# Side-chain swaps in a nanobody against AB57_1130

The target was the UPF0102 protein AB57_1130 from Acinetobacter baumannii.

Target sequence: MLVAQQLGQWAEQTALKLLKEQNYEWVASNYHSRRGEVDLIVKRGNELIFVEVKARGQGNYGQACEMVTLSKQKKIIKTAMRFLQRYPSYQDFYCRFDVICFDFPQKIAKTVQQDFSKFHYDLQWIENAFTLD

Starting nanobody, numbered sequentially along the chain: QVQLVESGGGLVQPGGSLRLSCAASGITSSFRSAGWYRQAPGKQRELVARSFRGGYTLYADSVKGRFTISRDNDKSTVYLQMNSLKPEDTAVYYCNIVIPKGSPPDREVSWGQGTQVTVSS

Co-folded model of the target and the binder:
């Protein structure tokens, strides 16, 4: 549990750094609605991106992020719509939904000091994993 | 260039209905999104309703259940059906459309000139 929470927090922070390197600006983290949540919200120009961040260990090396299920897509979209209602200035932005996934091929043990950036991992950034279309 | 023609505003008694229309001409692609906003004197422009592709809509809480946005992509037109009108709905109503301009996120945003809706006994 604690290691999984640490990995998730690292993945979210690392994903935000990657997005900032691409000139995206932070808007929100862990945005919740009654219907679901969004891990990161970032912007660049007229583009607003709702990002799902995943991190996986257990030696499943190279396995791509799965497509988000239709049920999960609907929950994320409903949360995004609540965000747009609350923040009107984004209502004419191009909205897209991305997935950023970190796959660790090795098992991550709790008994080792955890600097996940020193582990070998694969990064997959799936732009437009789904849209409002 | 893109031109918007709004219609359907006017004077109506409380509890009445109006249907606003906004027809776009000079476009070569379907709307990315389209919506209605309103501005009462001395107030900021606020969302009324917005339609996105895929059937997703936003409504202001104050109009939910009374107003319905719809669109006809073949006619490049967006509609606002307003039922159970209240004096608080009195405002200038503006159509807003967003269409693609080349590659995302590039877009063209157009506003109508506004149509007055007055709800008064």
């Amino acid at each position: 549990m604690l290691v999984a929470q640490q990995l998730g927090q690292w993945a979210e922070q690392t994903a935000l750094k990657l997005l900032k390197e691409q000139n995206y600006e932070w808007v929100a983290s862990n945005y919740h609605s009654r219907r679901g949540e969004v891990d990161l919200i970032v912007k660049r120009g007229n583009e607003l991106i709702f990002v799902e961040v995943k991190a996986r260990g257990q030696g499943n090396y190279g396995q791509a992020c799965e497509m988000v299920t239709l049920s999960k897509q609907k929950k994320i979209i409903k949360t995004a719509m609540r965000f747009l209602q609350r923040y009107p200035s984004y209502q004419d932005f191009y909205c897209r939904f991305d997935v950023i996934c970190f796959d660790f091929p090795q098992k991550i043990a709790k008994t080792v000091q955890q600097d996940f950036s020193k582990f070998h991992y694969d990064l997959q950034w799936i732009e437009n994993a789904f849209t409002l279309d | 260039q893109v031109q918007l023609v709004e219609s359907g505003g006017g004077l109506v008694q409380p509890g009445g209905s109006l249907r606003l229309s906004c027809a776009a001409s000079g476009i070569t692609s379907s709307f990315r999104s389209a919506g209605w906003y309103r501005q009462a004197p001395g107030k900021q422009r606020e969302l009324v309703a917005r339609s996105f592709r895929g059937g997703y809509t936003l409504y202001a809480d104050s109009v939910k259940g009374r107003f319905t946005i719809s669109r006809d992509n073949d006619k490049s037109t967006v509609y606002l059906q307003m039922n159970s009108l209240k004096p608080e709905d009195t405002a200038v109503y503006y159509c807003n459309i967003v269409i693609p301009k080349g590659s995302p996120p590039d877009r063209e945003v157009s506003w109508g000139q506004g149509t007055q809706v007055t709800v008064s006994s």

Every structure and every effect on binding described here came from computation, not from experiment.

## CDR1 and the target's Tyr94

The first trial, R32L, replaced a CDR1 arginine that lay against the target's Tyr94. Relative to the starting design, the swap made the nanobody a much better predicted binder. Leu32 kept that contact, while the binder's Arg107 also reached Tyr94 and its Arg50 settled against the target's Gln91. A compact hydrocarbon probably suited the aromatic ring better than a long, charged chain. This design became the baseline, meaning the best so far, which each trial started from and which only an improvement could replace.

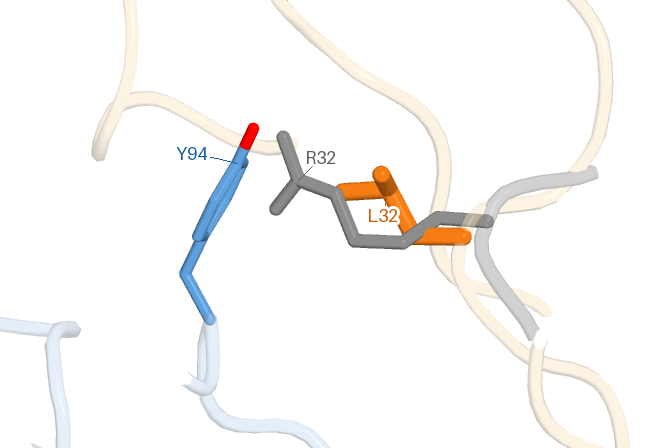
R32L beside the target's Tyr94, with the old side chain gray, the new one orange and target residues blue. Throughout, dashed lines are the polar contacts of just the one model drawn; the text follows the consensus of the predictions, so the two can differ.

## CDR2 and CDR3 on the target surface

F52I changed a CDR2 phenylalanine that rested on the target's Met81, Leu84 and Leu132. So edited, the nanobody was expected to bind far less strongly. No reliable binding arrangement emerged. Isoleucine is also hydrophobic, so the patch probably needed the ring's breadth and reach.

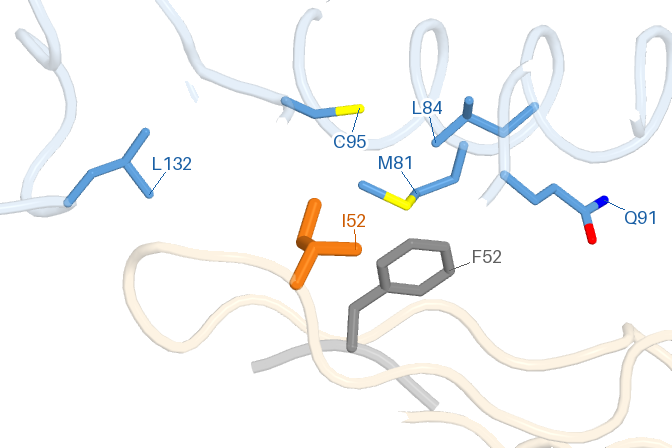
F52I with the target's Met81, Leu84 and Leu132.

Y56W enlarged a CDR2 residue that covered the target's Ile77, Met81 and Leu132. The swap left a much weaker predicted binder, with no dependable placement on the target. Tryptophan's fused rings may have been too bulky for a space that fitted tyrosine.

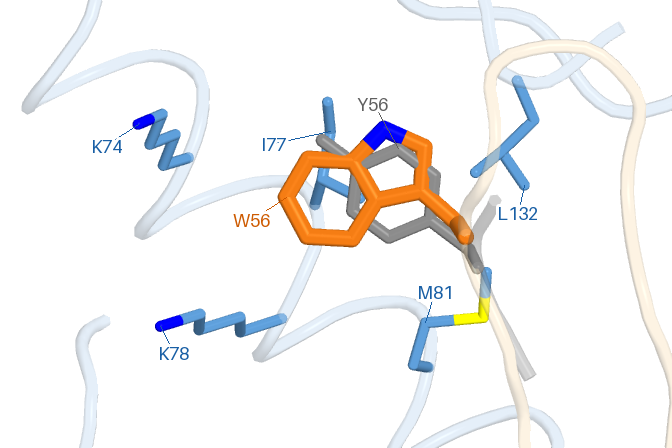
Y56W with the target's Ile77, Met81 and Leu132.

P105G removed a CDR3 proline that touched the target's Glu47 and Tyr94. Carrying it, the nanobody was severely impaired in predicted binding, and its position became uncertain. Glycine offers no side chain and frees the backbone, so both packing and loop rigidity may have suffered.

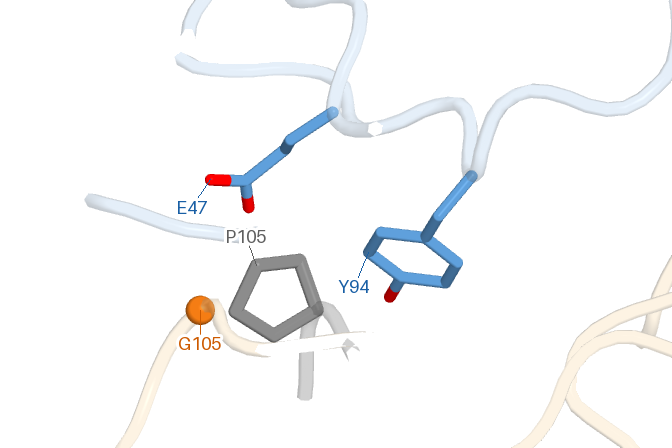
P105G with the target's Glu47 and Tyr94.

L58A trimmed a CDR2 leucine that sat against Met81, Leu84, Gln85 and Gln91 on the target's helical surface. Relative to the baseline, it made a far poorer predicted binder. The complex could not be modelled with confidence; a methyl group was probably too small to fill the space.

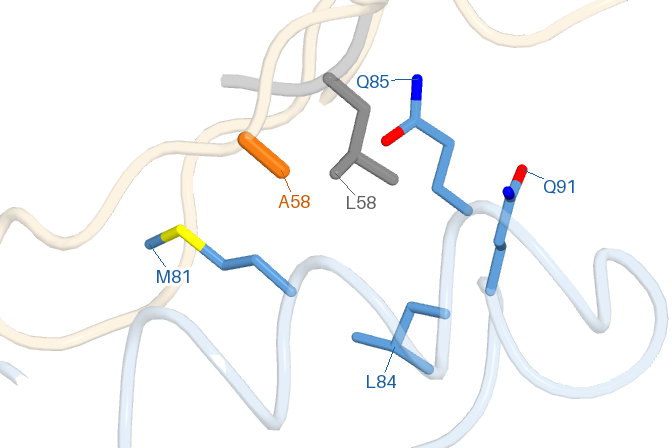
L58A with the target's Met81, Leu84, Gln85 and Gln91.

Y56V put a small, branched residue in place of the tyrosine over the target's Ile77, Met81 and Leu132. With this swap, the nanobody was predicted to bind much less strongly, and it found no convincing orientation. Since tryptophan had also failed, the site seemed to favor a side chain of tyrosine's size and shape.

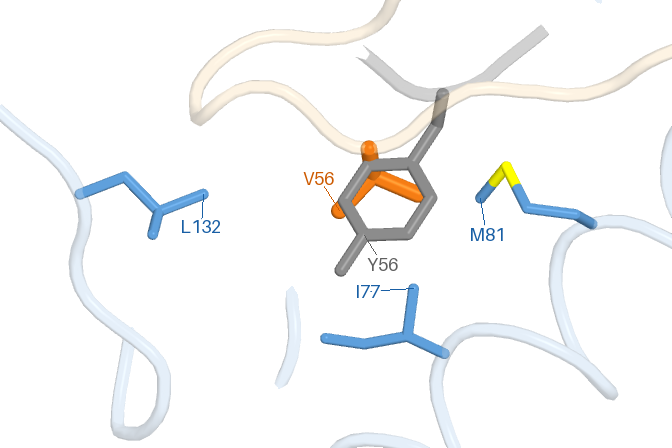
Y56V with the target's Ile77, Met81 and Leu132.

F52K introduced a positive charge where the binder's phenylalanine met the target's Met81, Leu84 and Leu132. It left a far weaker binder in the prediction. Lys52 touched Met81 and Leu132 and formed a salt bridge with the target's Asp133, while the binder's Arg53 gained a backbone hydrogen bond with Leu132. However, the nanobody shifted, breaking the hydrogen bonds from its Tyr37 and Arg50 to the target's Gln91 and from its Tyr59 to Gln85. The new ion pair apparently could not replace a ring that helped seat the whole binder.

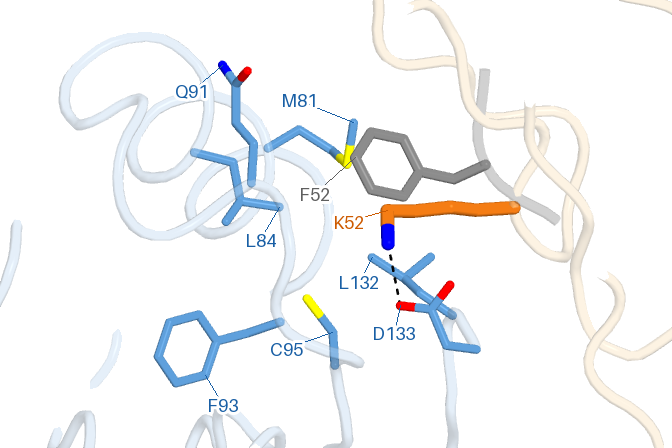
F52K with the target's Met81, Leu84, Leu132 and Asp133.

R53I replaced a CDR2 arginine lying against the target's C-terminal Asp133. The resulting nanobody was greatly impaired in computed binding, with no trustworthy fit to the target. Although the arginine had made no salt bridge, its positive charge may have complemented this acidic chain end.

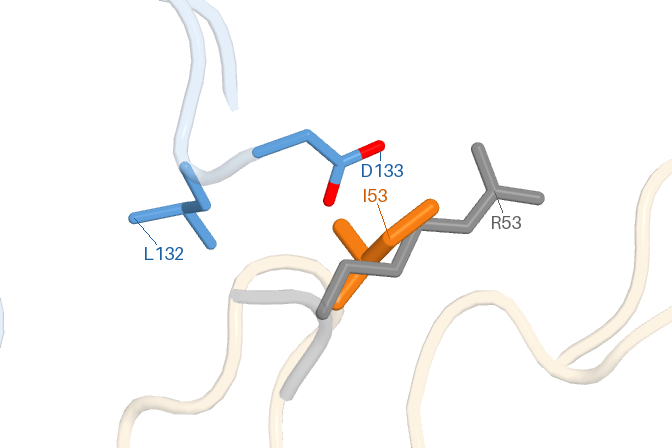
R53I, laid onto the earlier design's pose, with the target's Leu132 and Asp133.

## Around Tyr94 and the hydrophobic patch

L32A shortened the binder's leucine beside the target's Tyr94. Against the baseline, it made a much poorer predicted binder, whose placement was unresolved. Removing arginine's charge therefore seemed insufficient to explain the earlier gain: the position probably needed hydrophobic bulk too.

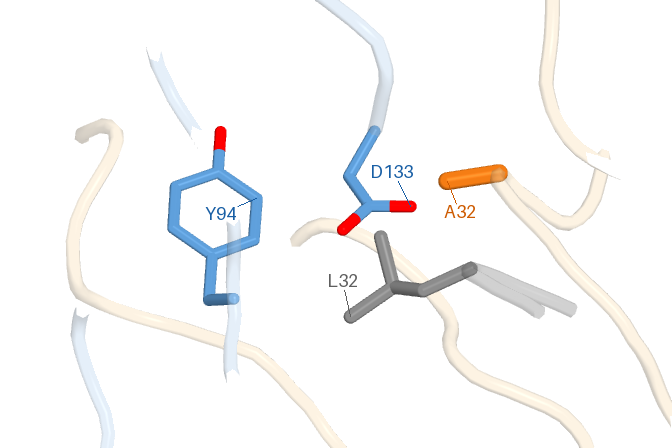
L32A with the target's Tyr94 and Asp133.

L58I moved the branch point of the binder side chain touching the target's Met81, Leu84, Gln85 and Gln91. With it, the nanobody was expected to bind more strongly. Ile58 kept the same partners. The binder's Asp61 gained a hydrogen bond to Gln85, while its Arg107 lost one to the target's Asn46. Isoleucine retained the bulk that alanine lacked and may have fitted more snugly, though the contacts did not settle the reason. The new baseline carried both R32L and L58I.

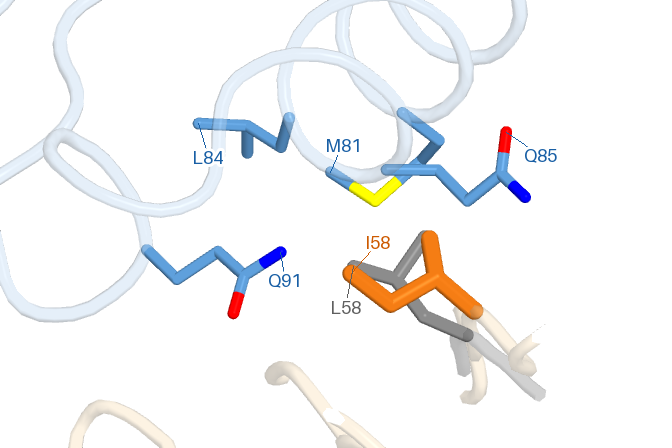
L58I with the target's Met81, Leu84, Gln85 and Gln91.

G54R added a long side chain at a CDR2 glycine that only grazed the target's Leu132 and Asp133. It left a much weaker predicted binder. Arg54 lay against both residues and hydrogen-bonded to the backbone of the target's Thr131. Elsewhere in the binder, Phe52 reached Leu132 and Arg53 formed a salt bridge with Asp133, but Arg107 lost touch with Tyr94. These mostly added contacts did not explain the decline; the loop may have needed glycine's backbone freedom.

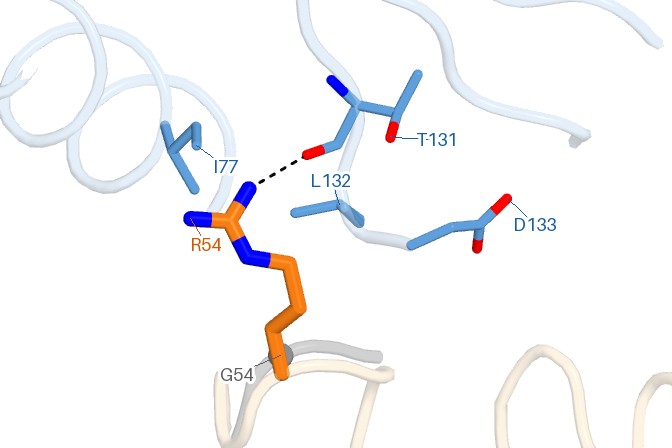
G54R with the target's Thr131, Leu132 and Asp133.

## The target's Asp92 and its surroundings

R107Y replaced a CDR3 arginine that touched the target's Asn46 and Tyr94 and held Asp92 through a salt bridge and a hydrogen bond to its backbone. Carrying this swap, the nanobody was sharply impaired in predicted binding. Tyr107 made no lasting contact, and the binder shifted. Its Tyr37 and Tyr59 lost their hydrogen bonds to the target's Gln91 and Gln85, and its Ile58 left Leu84. The arginine had probably anchored the orientation.

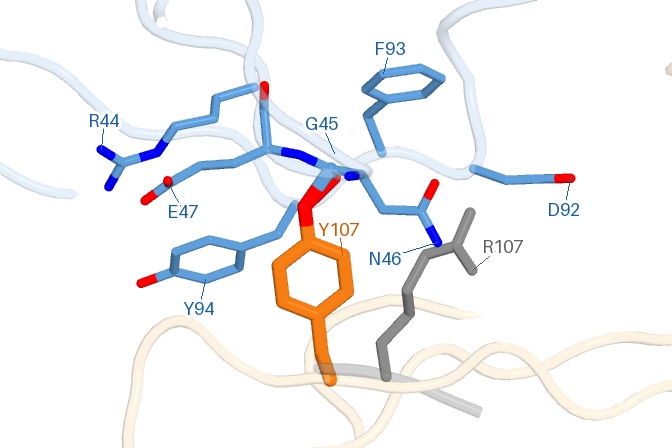
R107Y with the target's Asn46, Asp92 and Tyr94.

R107Q substituted a neutral amide for that same arginine, the partner of the target's Asn46, Asp92 and Tyr94. Relative to the baseline, it made a far poorer predicted binder. Gln107 kept the hydrogen bond to Asp92's backbone and the Tyr94 contact, but lost the salt bridge and no longer met Asn46. Together with the tyrosine result, this suggested a need for arginine's charge and reach.

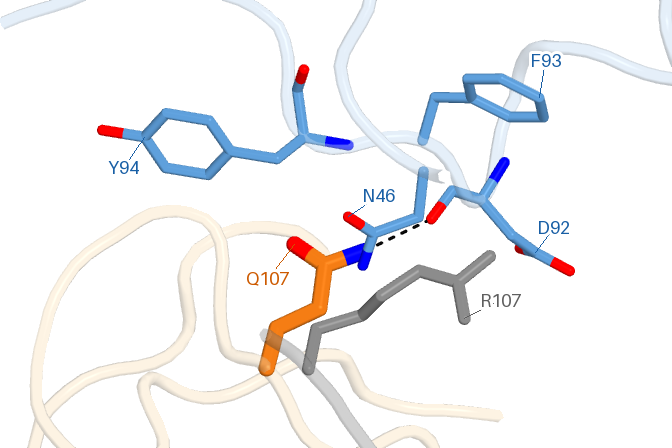
R107Q with the target's Asn46, Asp92 and Tyr94.

L32D placed an acid where the binder's leucine lay on the target's Tyr94. So changed, the nanobody was predicted to bind less strongly. Asp32 merely brushed the target's Phe93 and Tyr94, and the binder's Val109 lost contact with Asp92. A short, charged side chain was probably a poor cover for an aromatic ring.

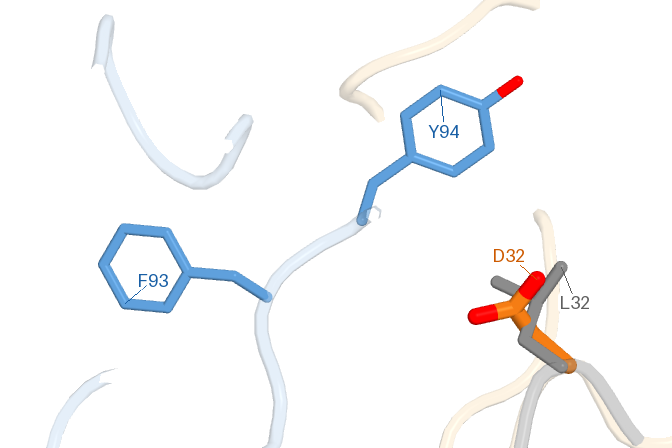
L32D with the target's Phe93 and Tyr94.

L32I exchanged the binder's leucine at the target's Tyr94 for its isomer. The swap left an about equally good predicted binder. Ile32 maintained the contact, and the binder's Arg107 regained its hydrogen bond to the target's Asn46. Hydrophobic bulk seemed to matter more here than branching. The baseline kept leucine.

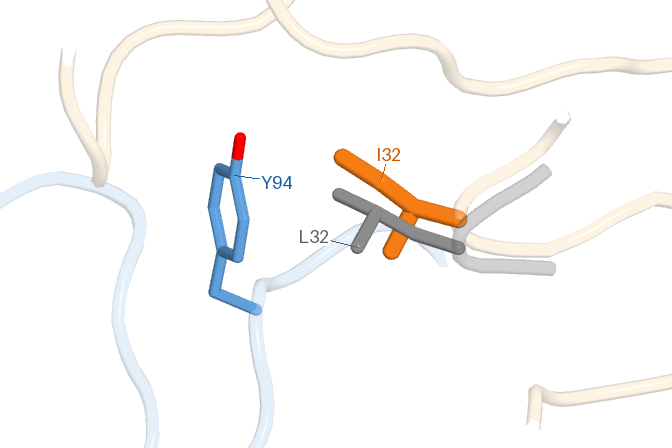
L32I beside the target's Tyr94.

## The edges of the interface

D106V changed a CDR3 aspartate that made only glancing contact with the target's Tyr94. Carrying it, the nanobody was heavily impaired in computed binding and could not be placed reliably. So slight a contact did not explain the loss. The aspartate may have shaped the loop, positioning its neighbors Pro105 and Arg107.

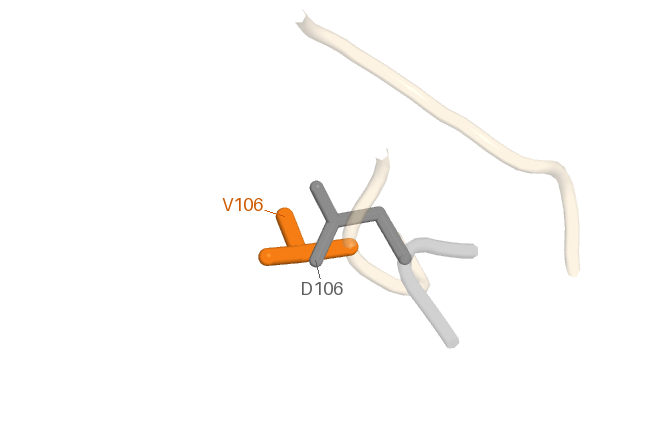
D106V, with no target residue close enough to be drawn.

Y59F removed the hydroxyl from a CDR2 tyrosine whose backbone hydrogen-bonded to the target's Gln85. Relative to the baseline, it made a roughly equivalent predicted binder. Phe59 kept the bond, as one would expect of a main-chain interaction. The baseline retained tyrosine.

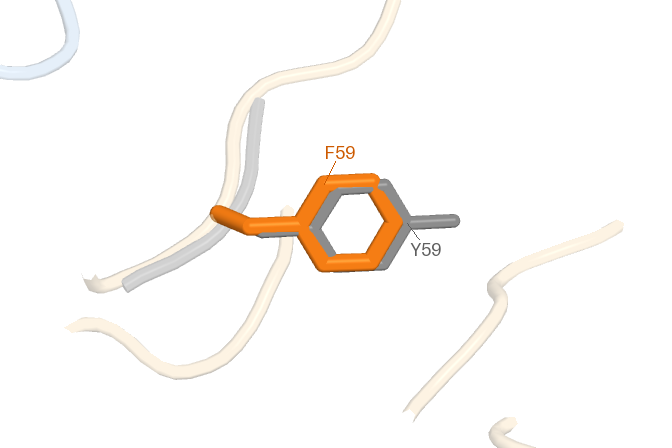
Y59F, with no target residue close enough to be drawn.

## What the target wants from a binder

The best design carried R32L and L58I. Its interface was modelled with confidence, and it was predicted to bind far better than the starting nanobody.

Final sequence: QVQLVESGGGLVQPGGSLRLSCAASGITSSFLSAGWYRQAPGKQRELVARSFRGGYTIYADSVKGRFTISRDNDKSTVYLQMNSLKPEDTAVYYCNIVIPKGSPPDREVSWGQGTQVTVSS

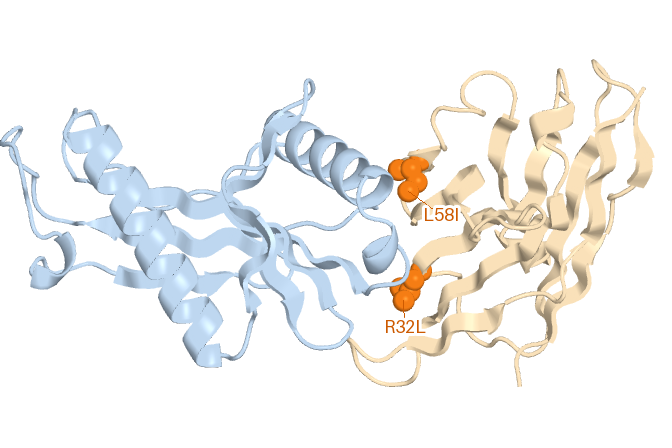
The whole final complex, with the target pale blue, the binder pale orange and the side chains that differ from the start as orange spheres.

The predictions favored closely fitted cover over the target's Ile77, Met81, Leu84 and Leu132, supplied by the binder's Phe52, Tyr56 and Ile58. At the target's Tyr94, they favored leucine or isoleucine at binder position 32, together with Pro105. They also favored arginine at binder positions 107 and 53, facing the target's Asp92 and Asp133. Hydrogen bonds from the binder's Tyr37, Arg50, Asp61 and the backbone of residue 59 to the target's Gln91 and Gln85 completed the modelled interface.

The predictions disfavored shrinking the binder's hydrophobic side chains, enlarging Tyr56, or putting charge at position 32 or 52. They also argued against the swaps tried at its Gly54 and Asp106, which scarcely touched the target but may have maintained loop shape. Even a new salt bridge or hydrogen bond did not guarantee better predicted binding.